# Refining a nanobody against the penicillinase repressor

The starting design is a nanobody that sits against the penicillinase repressor from Actinomycetes, using both its binding loops (CDRs) and one face of its framework. All structures and binding changes here are computed rather than measured, reflecting how a predictive model judges each variant's interface.

Target sequence: MTATGVECCADRRVTVRVRGFGELEAVVMDRIWDRDGTTTVREIFDELAAEREIAYTTVMSTMDNLHTKGWLARERDGKAYRYWPALTREQHSAQLMREVFDAGGRSELVLSHFLEQISPEESAHLRAALQRLARRTRRK

Starting nanobody: EVQLVESGGGLVQPGRSLTLSCAASGFTVSSANMGWYRQAPGKQRELVAAILDVLTFYADSVKGRFTISRDNAKNSIYLQMNSLRPEDTALYYCAAFIIVEQKYYWGQGTQVTVSS

Co-folded model of the target and the binder:
């Protein structure tokens, strides 16, 4: 029996967890989505290593897994890969929303509970947006 | 059937400009993430430019010289290539990642040759 992760609990990093990602995967994707351009494992590692104890090979395997899962595109640039997102942050979020609706529960009730949990301004904005979409799609 | 048809390639002198076009059918370009790639003889294919919704990405070698754009009404993307150099000589491909399918599609390519 091994006590693992206890020292990581002192980490004051915001618990930002994008659904469908492990903790490190979410951090890496946030860095990549915020960049202006393509990136390398080295560049992401240098940023993360300035903030935490992490191995280069851990960052490399994380980005390779993200590519295998279809979240990152990549191409060879000499001896290393350059990476960029396959989906925007918003496209990824929309896909997660679809998976939630597909996973079960009645979608009307799921949506209703979601709308009750957000601010009145956000709820009004979303209702108006949905109404506009419904008007446009009823034609075809 | 998804198809991508590139056009606009040709032989040009260094310093001149070309515009490549990619006409898409079988999907709407607004439902895909699109890009231009190139491959010179004996070299690996490389990214030139990509457009994901409103974000654009460029290879360092073309930044400031090339511009990718999308025209939803014509269901097409474009690559404006300015200040062309001999090292830009390559076969240029259009590629689409269709988001709902999570699948890449590739065109046949259009040749660009930059030579005196």
């Amino acid at each position: 029996m091994t006590a693992t992760g206890v020292e990581c609990c002192a980490d004051r990093r915001v618990t930002v967890r994008v659904r469908g990602f492990g903790e490190l995967e979410a951090v890496v994707m946030d860095r990549i989505w915020d960049r202006d351009g393509t990136t390398t494992v080295r560049e992401i590692f240098d940023e993360l290593a300035a903030e935490r104890e992490i191995a280069y090979t851990t960052v490399m395997s994380t980005m390779d897994n993200l590519h295998t899962k279809g979240w990152l595109a990549r191409e060879r640039d000499g001896k290393a890969y350059r990476y960029w997102p396959a989906l925007t942050r918003e496209q990824h979020s929309a896909q997660l929303m679809r998976e939630v609706f597909d996973a079960g529960g009645r979608s009307e009730l799921v949506l209703s509970h979601f709308l009750e949990q957000i601010s009145p301004e956000e709820s009004a904005h979303l209702r108006a947006a949905l109404q506009r979409l419904a008007r446009r799609t009823r034609r075809k | 059937e998804v198809q991508l048809v590139e056009s606009g390639g040709g032989l040009v002198q260094p310093g001149r400009s070309l515009t490549l076009s990619c006409a898409a059918s079988g999907f709407t370009v607004s439902s895909a993430n699109m890009g231009w790639y190139r491959q010179a003889p004996g070299k690996q294919r490389e990214l030139v430019a990509a457009i994901l919704d409103v974000l654009t990405f460029y290879a360092d070698s073309v930044k400031g010289r090339f511009t990718i754009s999308r025209d939803n009404a014509k269901n097409s993307i474009y690559l404006q290539m300015n200040s062309l150099r001999p090292e830009d000589t390559a076969l240029y491909y259009c590629a689409a990642f269709i988001i709902v399918e999570q699948k890449y599609y590739w065109g046949q390519g259009t040749q660009v040759t930059v030579s005196s």

Residues are numbered sequentially along each chain, not by an antibody scheme. In the binder's framework, Tyr37 and Leu47 rest against target Trp84, Gln44 meets target Arg76, and Arg45 forms a salt bridge with target Glu75. In CDR1, Asn33 hydrogen-bonds to target Gln91 and the backbone of target Ala86. Leu52 and Phe57 of CDR2 cover target Pro85, while Phe97 and Ile99 of CDR3 cover target Leu87.

## The CDR3 edge and the contacts around target Ala86

The first design carries Y104E. Binder Tyr104, in CDR3, only grazes target Ala73. The replacement is predicted to impair binding severely, and the variant has no reliable bound position. So light a contact does not explain so large a loss, although the aromatic ring may help support the loop.

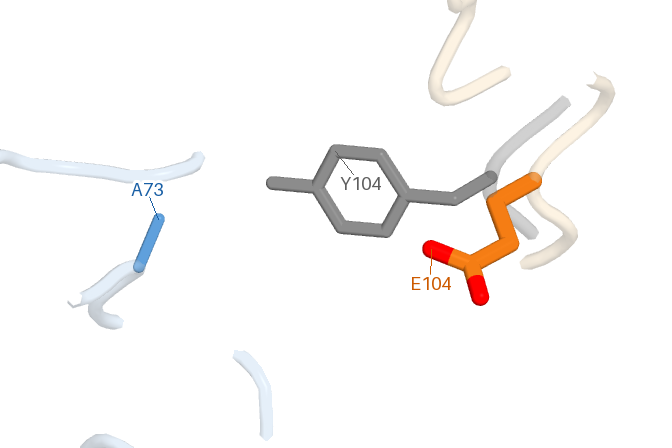
Y104E is shown beside target Ala73, with the old side chain gray, the new one orange and the target's residues blue. Throughout, dashed lines are the polar contacts of just the one model drawn; the discussion ignores those that don't recur across predictions.

The next design combines N33W and F97V, replacing the binder's hydrogen-bonding partner for target Ala86 and Gln91 along with its ring against target Leu87. It ranks far below the parent sequence and cannot be placed with confidence. Tryptophan probably cannot reproduce the bonds of a compact amide, and valine may be too short, but the two effects are not separated.

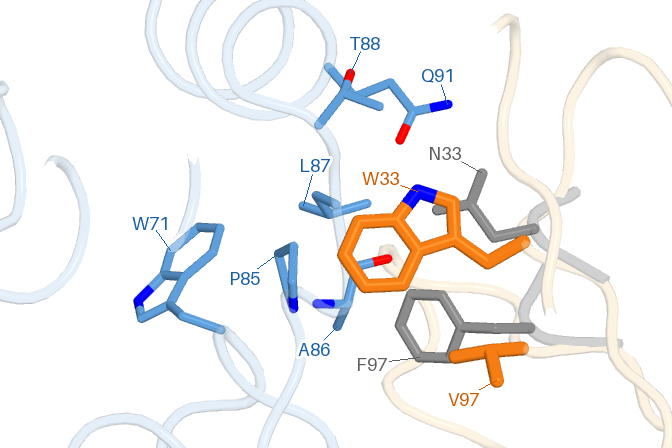
N33W and F97V are laid onto the parent's pose near target Ala86, Leu87 and Gln91.

L52N is then paired with F97V. In the parent sequence, binder Leu52 touches target Pro85 and binder Phe97 touches target Leu87. This design ranks lower, with no dependable pose. Both replacements remove nonpolar surface from the same stretch of the interface, so either could be responsible.

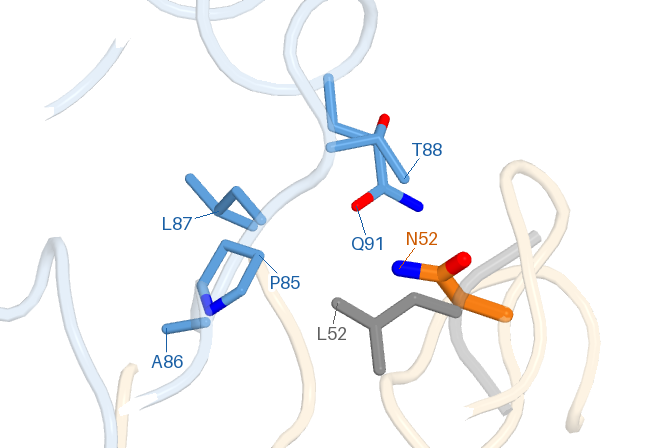
L52N is overlaid on the parent's pose beside target Pro85 through Thr88.

## CDR2 and its neighbors

L52Q and F57W both alter CDR2, where Leu52 meets target Pro85 and Phe57 lies against target Gly37, Trp84 and Pro85. Predicted binding falls sharply, and no convincing complex emerges. Glutamine may be too polar for this patch, or tryptophan too bulky.

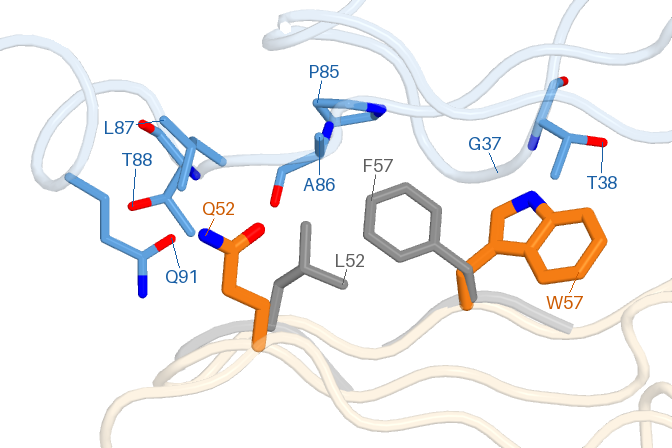
L52Q and F57W are placed on the parent's pose near target Gly37, Thr38 and Pro85.

Another design joins N33L to L55Y. Binder Asn33 bonds to target Ala86 and Gln91, whereas binder Leu55 just brushes target Thr88. The pair is predicted to impair binding and leaves the pose uncertain. A leucine side chain cannot make asparagine's hydrogen bonds, which is a plausible cause, though the tyrosine may contribute.

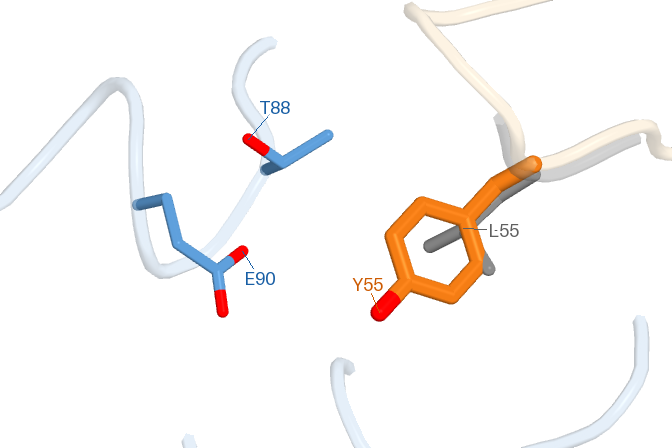
L55Y is superimposed on the parent's pose beside target Thr88 and Glu90.

L55K changes only the binder leucine that skims target Thr88. This replacement is predicted to improve binding and enters the parent sequence. Lys55 hydrogen-bonds to the backbone of target Trp33. Nearby, binder Asp53 gains packing and a hydrogen bond with target Thr88, although it also approaches the like charge of target Glu90, and binder Leu52 leaves target Pro85. The likely advantage is a long, flexible donor that reaches a backbone carbonyl while the loop settles differently.

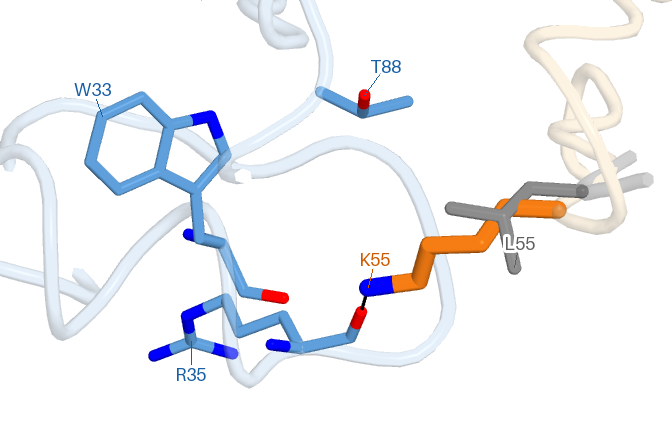
L55K appears with target Trp33, Arg35 and Thr88.

On this background come L52I and Q102T. Binder Leu52 now rests on target Leu87 and Thr88, and Gln102 of CDR3 hydrogen-bonds to target Gln95. The design ranks much lower and lacks a trustworthy pose. Isoleucine branches closer to the backbone and may fit poorly, while threonine may fall short of the target glutamine.

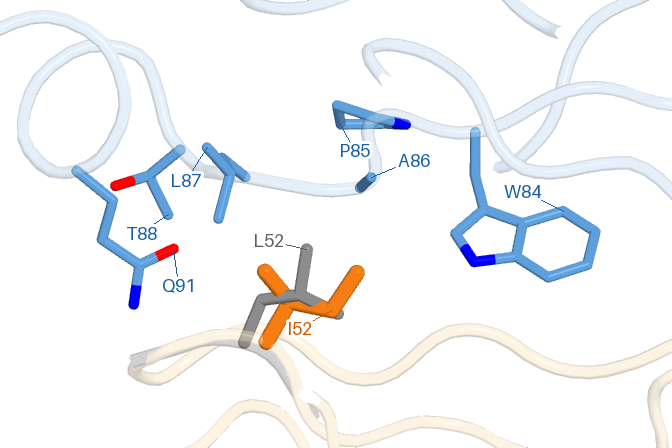
L52I is shown with target Pro85, Leu87 and Thr88.

D53Q replaces the binder aspartate that bonds to target Thr88, lies against Thr88 and Gln91, and sits near Glu90. It is predicted to impair binding. Gln53 keeps the hydrogen bond and the packing while removing the like-charge pairing, so the contacts do not account for the result. Relieving an apparent repulsion does not guarantee a higher rank.

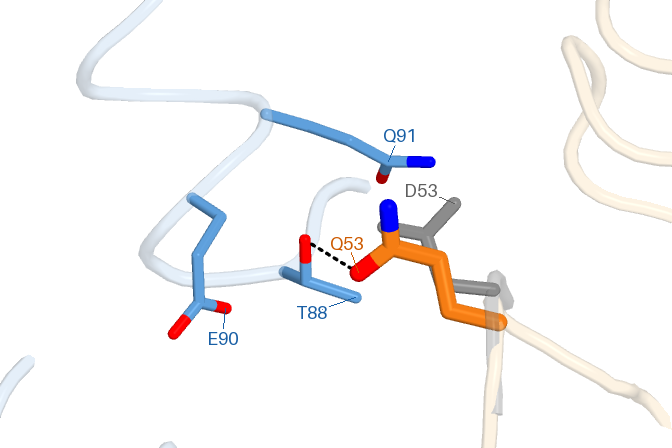
D53Q is drawn beside target Thr88, Glu90 and Gln91.

D53L changes the same partner of target Thr88, this time with Y58R, at a binder tyrosine in marginal contact with target Thr38. The design falls far down the ranking, and its placement is unresolved. Leucine gives up side-chain hydrogen bonding and arginine introduces a charge, either of which might unsettle CDR2.

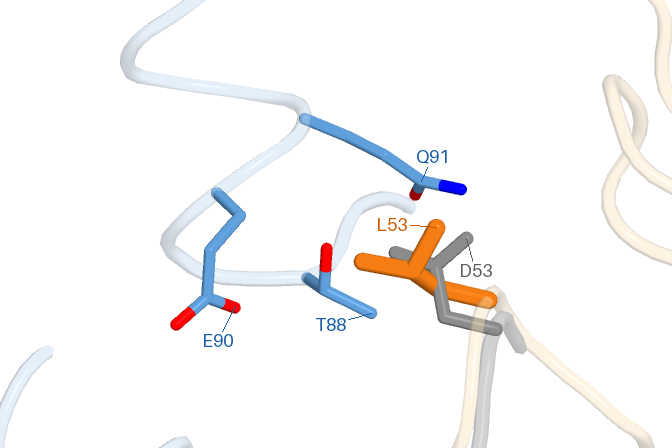
D53L is laid onto the parent's pose near target Thr88, Glu90 and Gln91.

K55R and I99E replace the binder lysine bonded to the backbone of target Trp33 and the binder isoleucine against target Leu87 and Gln91. Together they are predicted to impair binding greatly, with no reliable complex to inspect. A carboxylate beside the target leucine is probably costly, but arginine's different geometry cannot be ruled out as a cause.

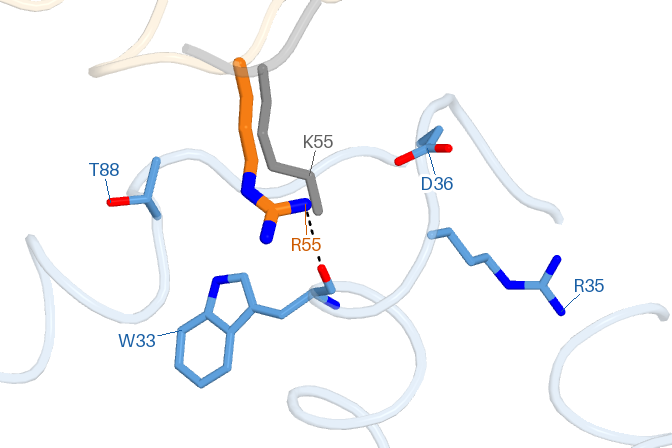
K55R is shown near target Trp33, Arg35 and Asp36.

L52G removes the binder side chain that covers target Leu87 and Thr88. The design ranks far lower and finds no well-defined pose. Because this replacement stands alone, it points directly to the importance of Leu52. Glycine probably leaves a gap and makes the loop more flexible.

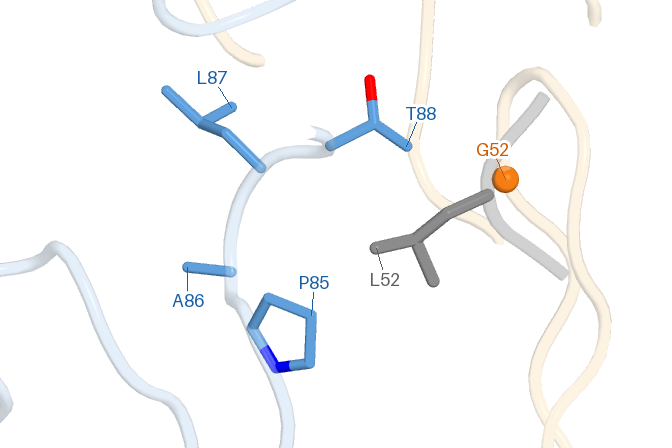
L52G is overlaid on the parent's pose along target Pro85 through Thr88.

## CDR3, the target helix and the surrounding loops

I99L shifts the branch point of the binder side chain that touches target Leu87 and Gln91. Predicted binding is essentially unchanged, and the parent sequence keeps Ile99. Leu99 still meets target Gln91 but loses Leu87, suggesting that this position allows some variation in nonpolar shape.

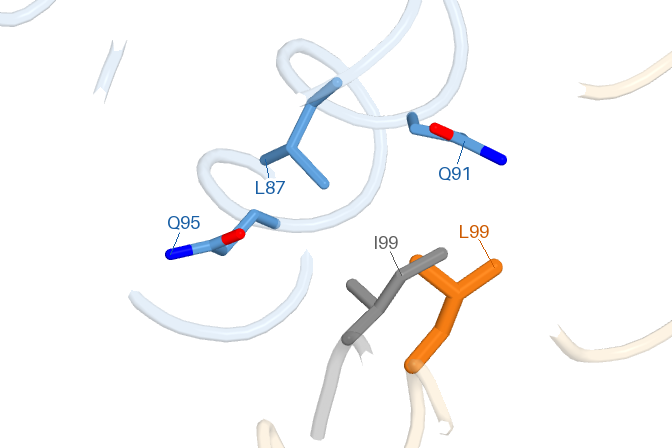
I99L appears with target Leu87, Gln91 and Gln95.

F97L and V100D both fall in CDR3, where Phe97 lies against target Leu87 and Val100 has no persistent target contact. The design ranks higher, and both replacements are carried forward. Leu97 rests on target Ala86, and Asp100 lightly touches target Gln95. The backbone of binder Ile99 gains a hydrogen bond to that glutamine, and binder Gln44 regains contact with target Arg76. Binder Asp53 loses both its bond to target Thr88 and its closeness to Glu90. CDR3 may sit better against the helix, though neither replacement can be credited alone.

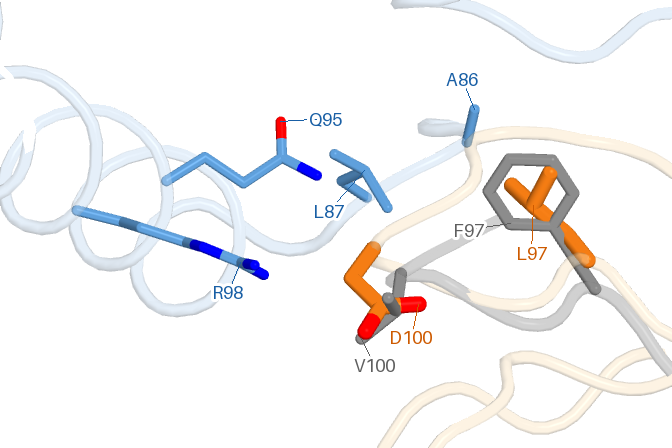
F97L and V100D are shown with target Ala86, Leu87, Gln95 and Arg98.

S30H and L52D follow. Binder Ser30 makes no lasting target contact, while binder Leu52 still covers target Leu87 and Thr88. The pair is predicted to impair binding heavily, and the pose is uncertain. Placing a charge at a nonpolar contact is the likelier cause, in keeping with the other losses at position 52.

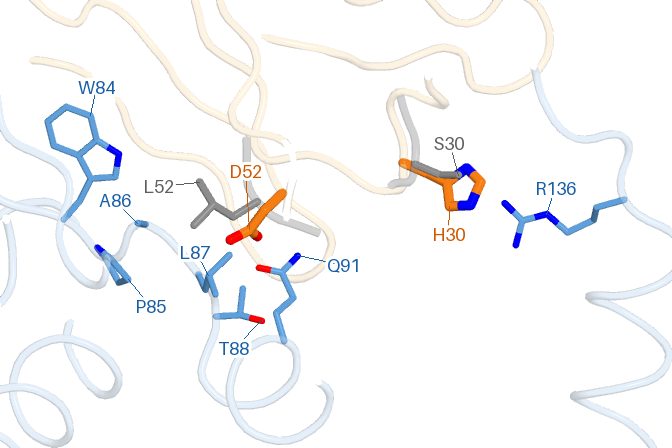
L52D and S30H are placed on the parent's pose, with target Leu87, Thr88 and Arg136 among the residues drawn.

F27K changes a CDR1 residue with no stable target contact, and L97F restores phenylalanine where binder Leu97 meets target Ala86. This design ranks lower. Lys27 finds no steady partner, and Phe97 only grazes target Leu87. Binder Asp53 recovers its bond to target Thr88, but binder Ile99 loses its backbone bond to target Gln95. Binder Leu47 and Phe57 also lose contact with target Glu75 and Thr38, respectively. This partial reversal suggests that leucine suits position 97 better, although F27K could also disturb CDR1.

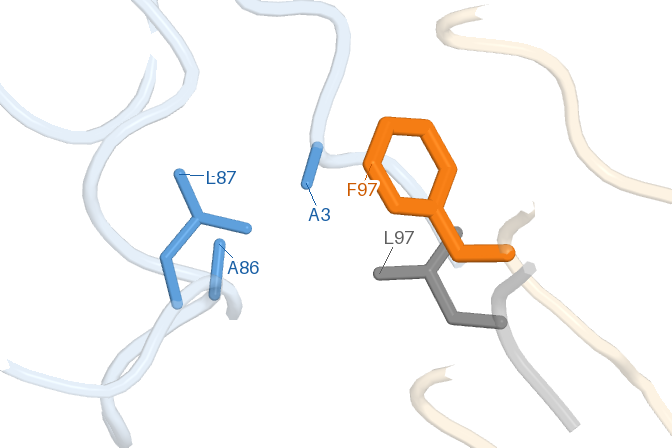
L97F is drawn with target Ala3, Ala86 and Leu87.

F57Y and D100R alter the binder ring lying against target Gly37, Thr38, Trp84 and Pro85, and the binder aspartate brushing target Gln95. They are predicted to improve binding, and both join the parent sequence. Tyr57 retains those contacts except Thr38, while Arg100 lies against target Arg98 despite their shared charge. Binder Leu52 regains target Pro85, and binder Ile99 loses its backbone bond to target Gln95, so that bond appears dispensable. Arginines can stack, which may offset their repulsion, but the gain could equally come from the tyrosine.

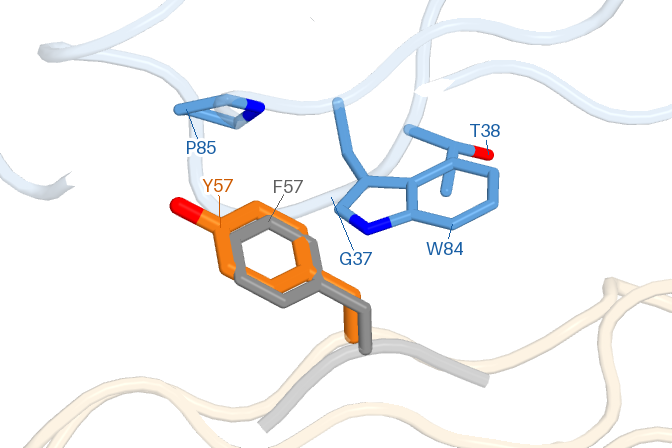
F57Y is shown beside target Gly37, Thr38, Trp84 and Pro85.

## The interface as a whole

The best design carries L55K, F57Y, F97L and V100R relative to the start. It ranks far higher than the starting nanobody, and its interface is predicted with moderate confidence.

Final nanobody: EVQLVESGGGLVQPGRSLTLSCAASGFTVSSANMGWYRQAPGKQRELVAAILDVKTYYADSVKGRFTISRDNAKNSIYLQMNSLRPEDTALYYCAALIIREQKYYWGQGTQVTVSS

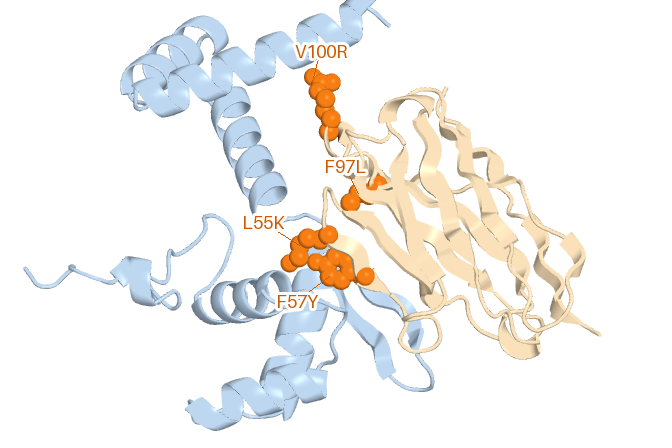
The final complex shows the target in pale blue and the binder in pale orange, with side chains that differ from the start as orange spheres.

The predictions favor a binder that covers target Trp84 through Thr88 with well-fitting, largely nonpolar side chains and adds hydrogen bonds to exposed backbone. On the binder, this means leucine at 52, an aromatic ring at 57, probably leucine at 97, and isoleucine or leucine at 99. Asn33 and Lys55 supply the backbone bonds, and L55K is the only gain traced to a single replacement. Binder Arg100 and Gln102 meet the target helix at Arg98 and Gln95. Framework residues Tyr37, Gln44, Arg45 and Leu47 hold the patch formed by target Glu75, Arg76 and Trp84, although no replacement tests them.

The predictions argue most consistently against replacing binder Leu52. They also favor keeping Asp53 over glutamine and Tyr104 over glutamate, for reasons the contacts do not reveal. Paired replacements give weaker grounds for avoiding hydrophobic side chains at binder position 33, tryptophan at 57, valine at 97 and a negative charge at 99.